User: The target is a protein tyrosine phosphatase: MSFPVLFVCIGNVCRSPFAERLLRTRLDALGIGDRFEVSSAGVRAMAGRPMHPESARTLVERGGSPDGFTARQFQSGLVDATVADTGGLVLAATRDIRSRLLEEAPRALRRTFTLLEFVALAEAHRAAGEVQPGKRTHAPVVSDDQRLRRLVEECAEGRGALRLEEYDIADPIGRSPETYDGVAALMADQIDRLAAILLDPV

The starting nanobody, numbered sequentially along its chain: EVQLVESGGGLVQPGRSLTLSCAASGFTFSDSALGWYRQAPGKQRELVAAILSDITSYADSVKGRFTISRDNAKNSIYLQMNSLRPEDTALYYCAAKELKGPAKEYWGQGTQVTVSS

Predicted starting complex, target first:
């Protein structure tokens, strides 16, 4: 039994494959990879194509593997009753992509964020709930899955108060290798923070 | 050329503490996922604790009792084991997984921890 995490970008050859494979590597290295099912798709996917060579290069530089990856088209079935009703997380590269996802799969509203948005919301939730010296609340023991589901619900509730300088991860396709490097660095930072959130959801 | 050398194991009574150390050389320490594994007789090797960057992970059976840490300047990782129980008895291994380039995994020879009255 695993918690689904679905990354979505436009073509499923640059941003979302990078995120998928890097997160898988990080969760495996932390010993919790079997708790999650990490995948990706594109809203206008280059279906059947491998990861873009520049994104693959930046992924390999960070310990991920592009082997066996093939791009696939997003379909509402990927986020239907399995993700929306039973639990899961959908992370879009941009707000426009998030909106397009929700036009096709409106039942996923409370499970769907941009990557930057979700990380910011989850970290803000943790900071607000930190125990001060001399104060502590004790909740009943709950499973890690239930804690994560609750965190995702809290992030959905808090979305209206969020203010970020940037919500979107730029599409590097057709740009310089330096652009691929910059996008990869941003994504890797966010994926490391996401892995910490998934490990200990509070 | 790669070396991982564990130390600090021994025989201790239940409820006591031990600190395991692992000295590493021959690979890029700061770019690796590092961990402690253990194997009791007749059982599968299991992850006890892992550290990646500043992120730490623990097996449920040791949460709150064990702490993994690392010192990049000394190329060393540590496992502080408090409130030891007989079921913690095992051979403890230090391991490293390089995260850049082709996946490579390195293991120490292990240090025995025995928790007994």
């Amino acid at each position: 039994m695993s918690f689904p995490v679905l990354f979505v970008c436009i073509g499923n050859v640059c941003r979302s494959p990078f995120a998928e494979r890097l997160l898988r590597t990080r969760l495996d290295a932390l010993g919790i990879g079997d708790r999650f099912e990490v995948s990706s798709a594109g809203v206008r996917a280059m279906a059947g194509r491998p990861m873009h060579p520049e994104s693959a290069r930046t992924l390999v530089e960070r310990g991920g593997s592009p082997d066996g990856f093939t791009a696939r088209q997003f379909q509402s079935g990927l986020v239907d009753a399995t993700v929306a009703d039973t639990g899961g997380l959908v992370l879009a590269a941009t707000r426009d992509i998030r909106s397009r996802l929700l036009e096709e799969a409106p039942r996923a509203l409370r499970r769907t964020f941009t990557l930057l948005e979700f990380v910011a919301l989850a970290e803000a939730h943790r900071a607000a709930g930190e125990v001060q010296p001399g104060k502590r609340t004790h909740a009943p023991v709950v499973s890690d899955d239930q804690r994560l589901r609750r965190l995702v619900e809290e992030c959905a509730e808090g979305r209206g108060a969020l203010r970020l300088e940037e919500y979107d991860i730029a599409d590097p396709i057709g740009r310089s290798p330096e652009t691929y490097d910059g996008v990869a660095a941003l994504m890797a930072d966010q994926i490391d923070r996401l892995a910490a959130i998934l490990l200990d959801p509070v | 050329e790669v070396q991982l050398v564990e130390s600090g194991g021994g025989l201790v009574q239940p409820g006591r503490s031990l600190t395991l150390s692992c000295a590493a050389s021959g690979f890029t320490f700061s770019d690796s996922a590092l961990g402690w594994y253990r194997q009791a007789p007749g059982k599968q090797r299991e992850l006890v604790a892992a550290i990646l960057s500043d992120i730490t992970s623990y097996a449920d059976s040791v949460k709150g009792r064990f702490t993994i840490s690392r010192d990049n300047a000394k190329n060393s990782i540590y496992l502080q084991m408090n409130s030891l129980r007989p079921e913690d008895t095992a051979l403890y291994y230090c391991a490293a997984k390089e995260l850049k380039g082709p996946a490579k995994e390195y293991w120490g020879q292990g240090t025995q921890v025995t928790v007994s009255s």

Every structure and binding outcome discussed here is computed rather than measured.

What does the first step, L99F/P102G in the binder's CDR3, do?

Model: Predicted affinity rises, and this becomes the running best. L99 offers only a backbone hydrogen bond to target G63. F99 keeps that bond and also rests against target T25, R26 and G63, plausibly because its broad ring covers more surface. G102 grazes target V60, whereas proline has no lasting contact. Either substitution could contribute.

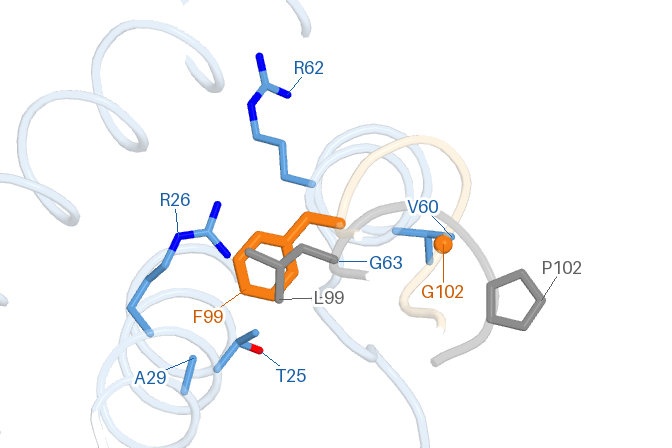
L99F/P102G near target T25, R26, V60 and G63, with old side chains gray, new ones orange and target residues blue. The close-ups each come from a single predicted structure, whose polar contacts are dashed; only those that persist from model to model count as bonds in the text.

User: What about adding S53N/S57N in CDR2?

Model: The modelled interface improves, so both carry forward. Like serine, N57 hydrogen-bonds to the backbone of target L30 and lies against target L199, though it no longer packs against L30. Binder position 53 gains a faint contact with target D192. These small shifts do not clearly explain the gain.

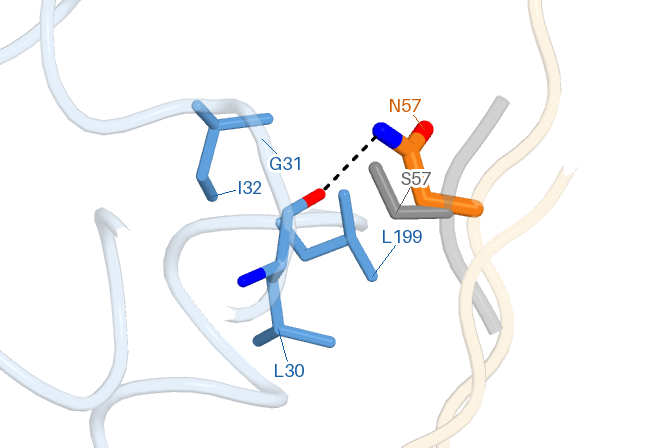
S57N beside target L30, G31, I32 and L199.

User: And T56I/K97I/G101N?

Model: This step is expected to enhance affinity and gives the new running best. K97 only skims target D28 and A29, while I97 settles against A29, whose methyl group suits a nonpolar partner. Binder position 56 still brushes target L199, and 101 still brushes target V60 and E61. The clearest change is at 97, but its effect is not isolated.

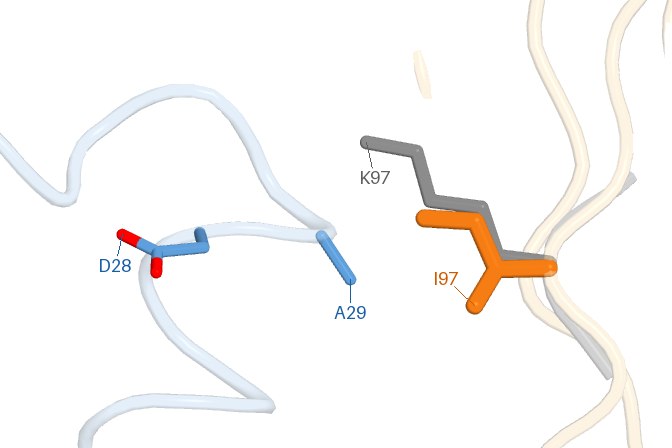
K97I next to target D28 and A29.

User: How does I97V/F99E fare?

Model: Predicted affinity falls sharply, and the running best stands. There, I97 meets target A29 and F99 spans target T25, R26, A29 and G63, but the variant cannot be placed reliably. Trading a ring for a carboxylate while shortening a nearby side chain may remove too much packing.

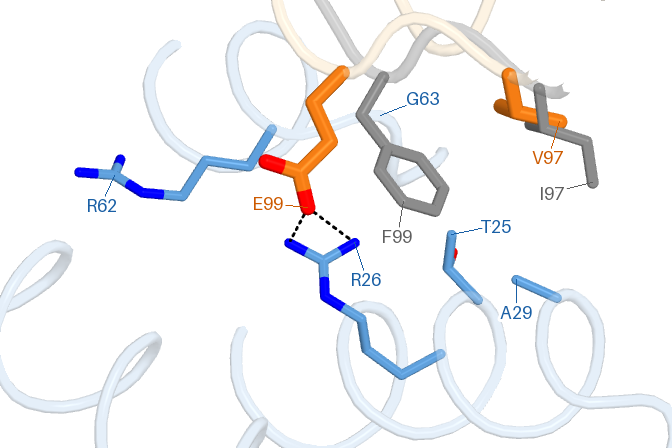
I97V/F99E with target T25, R26, A29 and G63.

User: What happens with I55L/G102S?

Model: Predicted affinity holds about level, so neither is kept. L55 covers target L30 and A196 just as isoleucine does. S102 preserves the backbone hydrogen bond that G102 now makes with target V60, and binder A103 gains one with target G63. Both positions seem to tolerate a modest change.

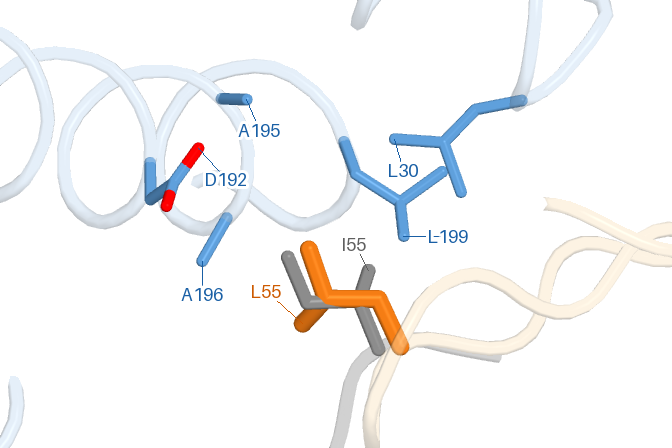
I55L near target L30, A196 and L199.

User: What does A50G/I55V do?

Model: The modelled interface deteriorates badly, and the pair is dropped. V55 still reaches target L30 and A196, but G50 loses alanine's contact with L30. The missing methyl group, or glycine's greater flexibility, is a plausible cause, although the smaller valine may share the blame.

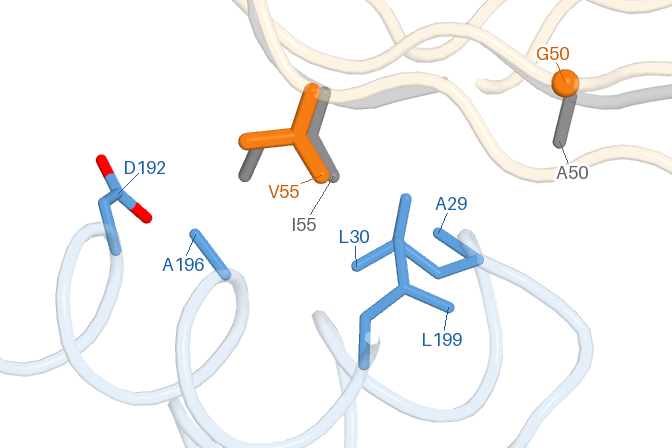
A50G/I55V beside target A29, L30 and A196.

User: How about L52E/N53Y/I55W/F99Q?

Model: Expected affinity is about the same, and the running best stays. The binder, however, adopts a different pose. E52 leaves target L30 for a salt bridge with target R49 and contact with I173. Y53 moves from near target D192 to I173 and G174. W55 trades target L30 and A196 for V13 and the stretch from R49 to P53, while Q99 meets target I10 instead of the patch around R26. This says little about how these side chains suit the original site.

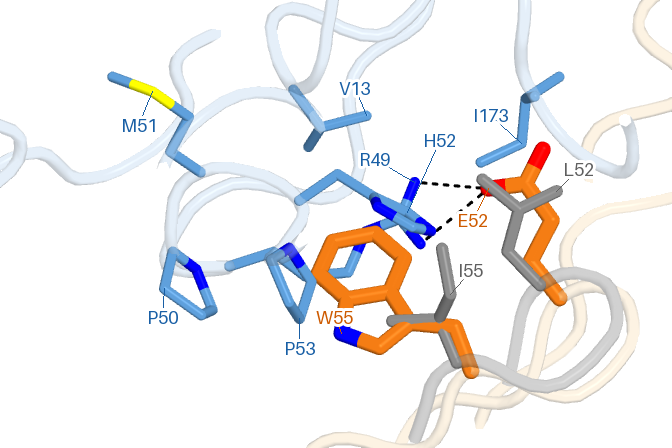
L52E/I55W near target V13, R49, H52 and I173, with the old binder laid onto the new pose.

User: And L52F/I55W/F99Y/G102E?

Model: These are expected to reduce affinity greatly and are discarded. The running best uses these positions to touch target L30, A196, V60 and the patch around R26, whereas the variant has no dependable pose. All four side chains grow, so crowding is possible, but no single cause can be identified.

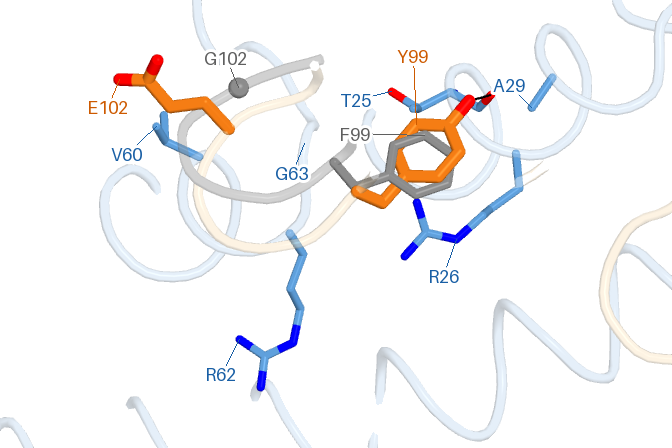
F99Y/G102E with target T25, R26, V60 and G63.

User: What comes of D54T/I97T/N101G/A103S?

Model: Predicted affinity hardly moves, leaving the running best in place. T97 loses the contact with target A29, while S103 hydrogen-bonds to the backbone of target G63, where alanine simply packs. Binder position 54 stays off the target, and 101 still grazes target V60 and E61. A loss and a gain may cancel, or both may be minor.

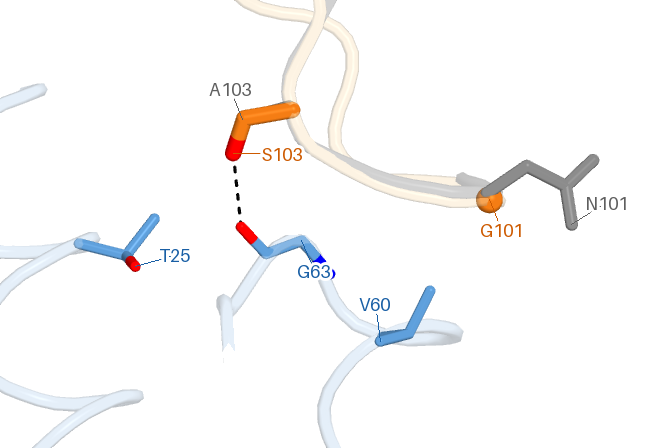
N101G/A103S near target T25, V60 and G63.

User: What is the effect of L52D/I55N/N101G?

Model: Predicted affinity falls steeply, and the set is rejected. L52 and I55 normally cover target L30, with I55 also reaching A196, but no trustworthy arrangement emerges for the variant. Aspartate and asparagine are probably poor partners for that nonpolar surface. N101G seems a less likely cause, since it is tolerated in the previous step.

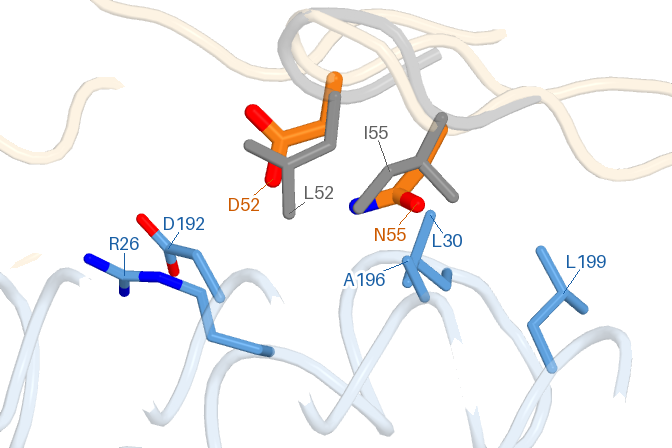
L52D/I55N beside target R26, L30 and A196, with the variant laid onto the earlier design's pose.

User: What about I97K/F99L?

Model: Restoring these two starting residues is expected to reduce affinity, so I97 and F99 stay. K97 gives up target A29 and only skims T25 and D28. L99 retains the backbone bond to target G63 but loses all the ring's packing. This supports the value of the I97 and F99 pair without separating their shares.

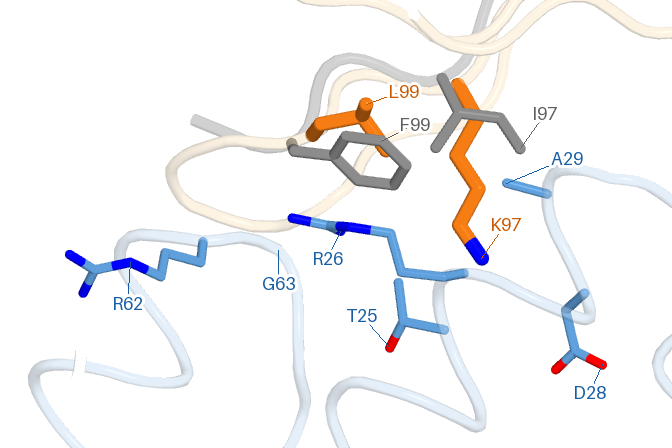
I97K/F99L with target T25, R26, D28, A29 and G63.

User: How does T28S/D54T/A103S/K104R do?

Model: The modelled interface improves, and all four enter the running best. Binder positions 28, 54 and 104 have no persistent target contact before or after. S103 sits against target G63 as alanine does, and binder F99 actually loses its backbone bond to that residue. The contacts do not account for this improvement.

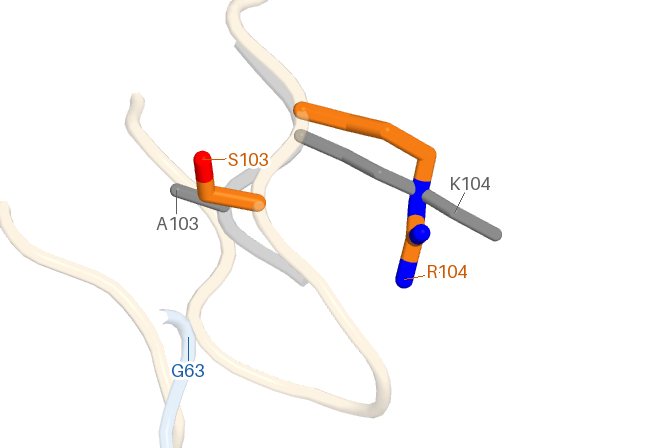
A103S/K104R near target G63.

User: And I56M/N57L?

Model: Predicted affinity falls a long way, so neither carries forward. I56 only brushes target L199, while N57 lies against it and hydrogen-bonds to the backbone of target L30. The variant has no reliable placement. Leucine's side chain cannot make the bond that both serine and asparagine provide, which may explain the loss, though M56 could also matter.

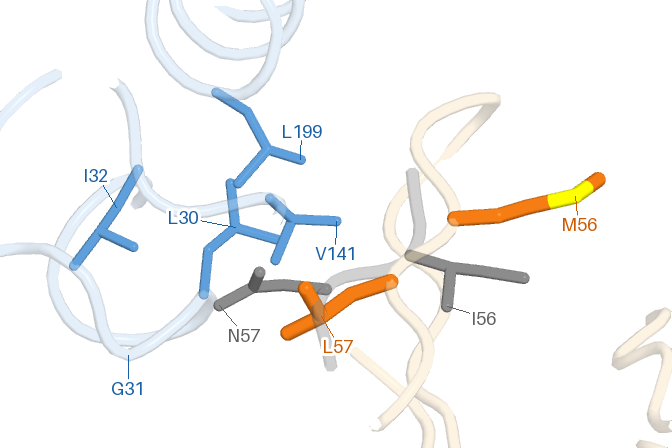
I56M/N57L beside target L30, G31 and L199.

User: What follows from L52F/F99S/G102A?

Model: The modelled interface deteriorates severely, and the running best is unchanged. In that design, L52 touches target R26 and L30, F99 covers the patch around target A29, and G102 bonds to the backbone of target V60. The variant's pose is too uncertain to read. Serine cannot replace a ring's surface, and added bulk at binder 52 or 102 may compound that.

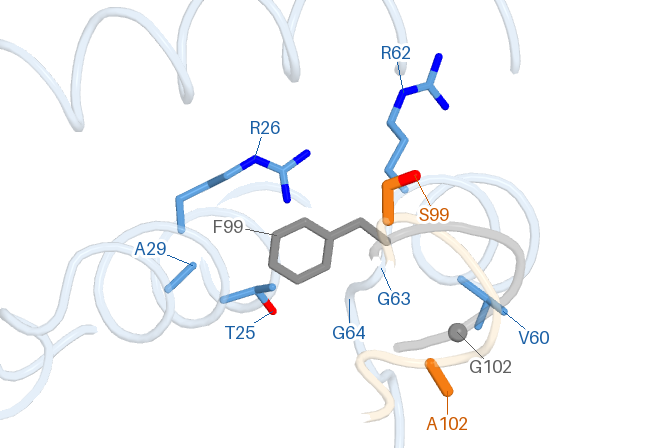
F99S/G102A with target T25, R26, A29, V60 and G63.

User: What does I97R/K100H/G102F/S103D do?

Model: It is expected to reduce affinity substantially and is set aside. F102 lies on target T25, A29 and G63 instead of bonding to V60. Binder F99 regains its backbone bond to target G63 but loses its packing on R26, A29 and G63, suggesting that the two rings compete for one patch. R97 exchanges target A29 for a glancing contact with D28, and D103 loses target G63. Like lysine before it, H100 touches the target only lightly.

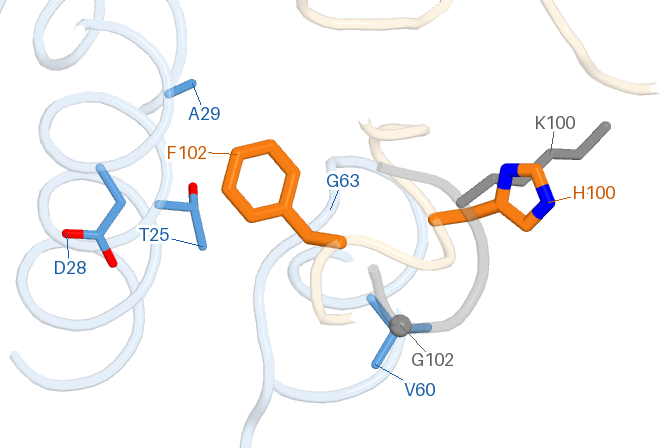
K100H/G102F near target T25, A29, V60 and G63, with the old binder laid onto the new pose.

User: How about L52Y/F99N?

Model: Predicted affinity falls heavily, and the pair is not kept. L52 and F99 both lean on target R26 and its neighbours, whereas the variant finds no convincing pose. A small amide probably cannot supply the ring's packing, and tyrosine may fit poorly where leucine sits.

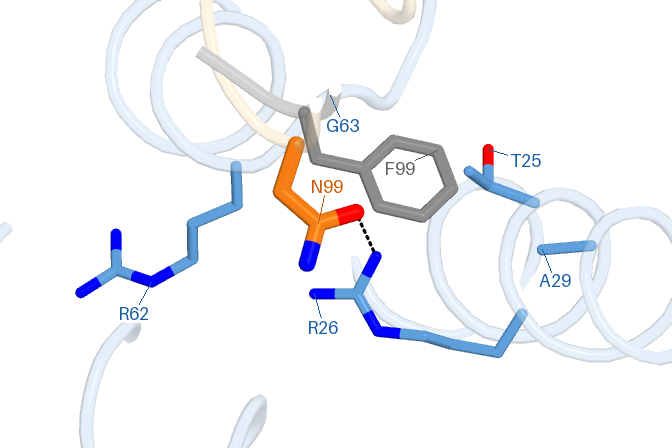
F99N beside target T25, R26, A29 and G63.

User: Which design is best overall, and what does this target want from a binder?

Model: The best combines T28S/S53N/D54T/T56I/S57N/K97I/L99F/G101N/P102G/A103S/K104R. Its interface is confidently modelled, and its predicted affinity is far above that of the start.

Its sequence is: EVQLVESGGGLVQPGRSLTLSCAASGFSFSDSALGWYRQAPGKQRELVAAILNTIINYADSVKGRFTISRDNAKNSIYLQMNSLRPEDTALYYCAAIEFKNGSREYWGQGTQVTVSS

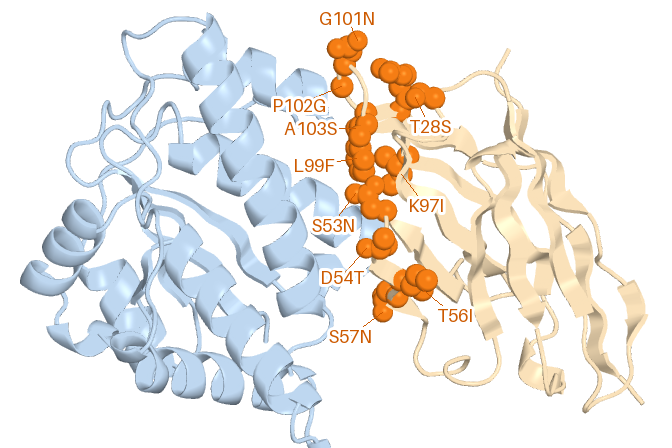
The final complex, with the target pale blue, the binder pale orange and side chains that differ from the start as orange spheres.

The predictions favor nonpolar cover for the target's helical surface around L30 and A196. CDR2 supplies it through A50, L52 and I55, with leucine also acceptable at 55. Binder position 57 appears to need a hydrogen-bonding side chain, such as asparagine, for the backbone of target L30.

In CDR3, they favor F99 across target T25, R26, A29 and G63, with I97 against A29, although threonine at 97 is tolerated in one combination. Binder N101 and G102 form backbone bonds with target V60, and N101 also with E61. Small residues suit binder positions 102 and 103.

At this site, the predictions argue against small polar or charged residues at 99, bulk at 102, aromatic or polar replacements at 52 and 55, leucine at 57, and A50G/I55V. Each of these warnings comes from combined substitutions, so the blame on any one position remains an inference.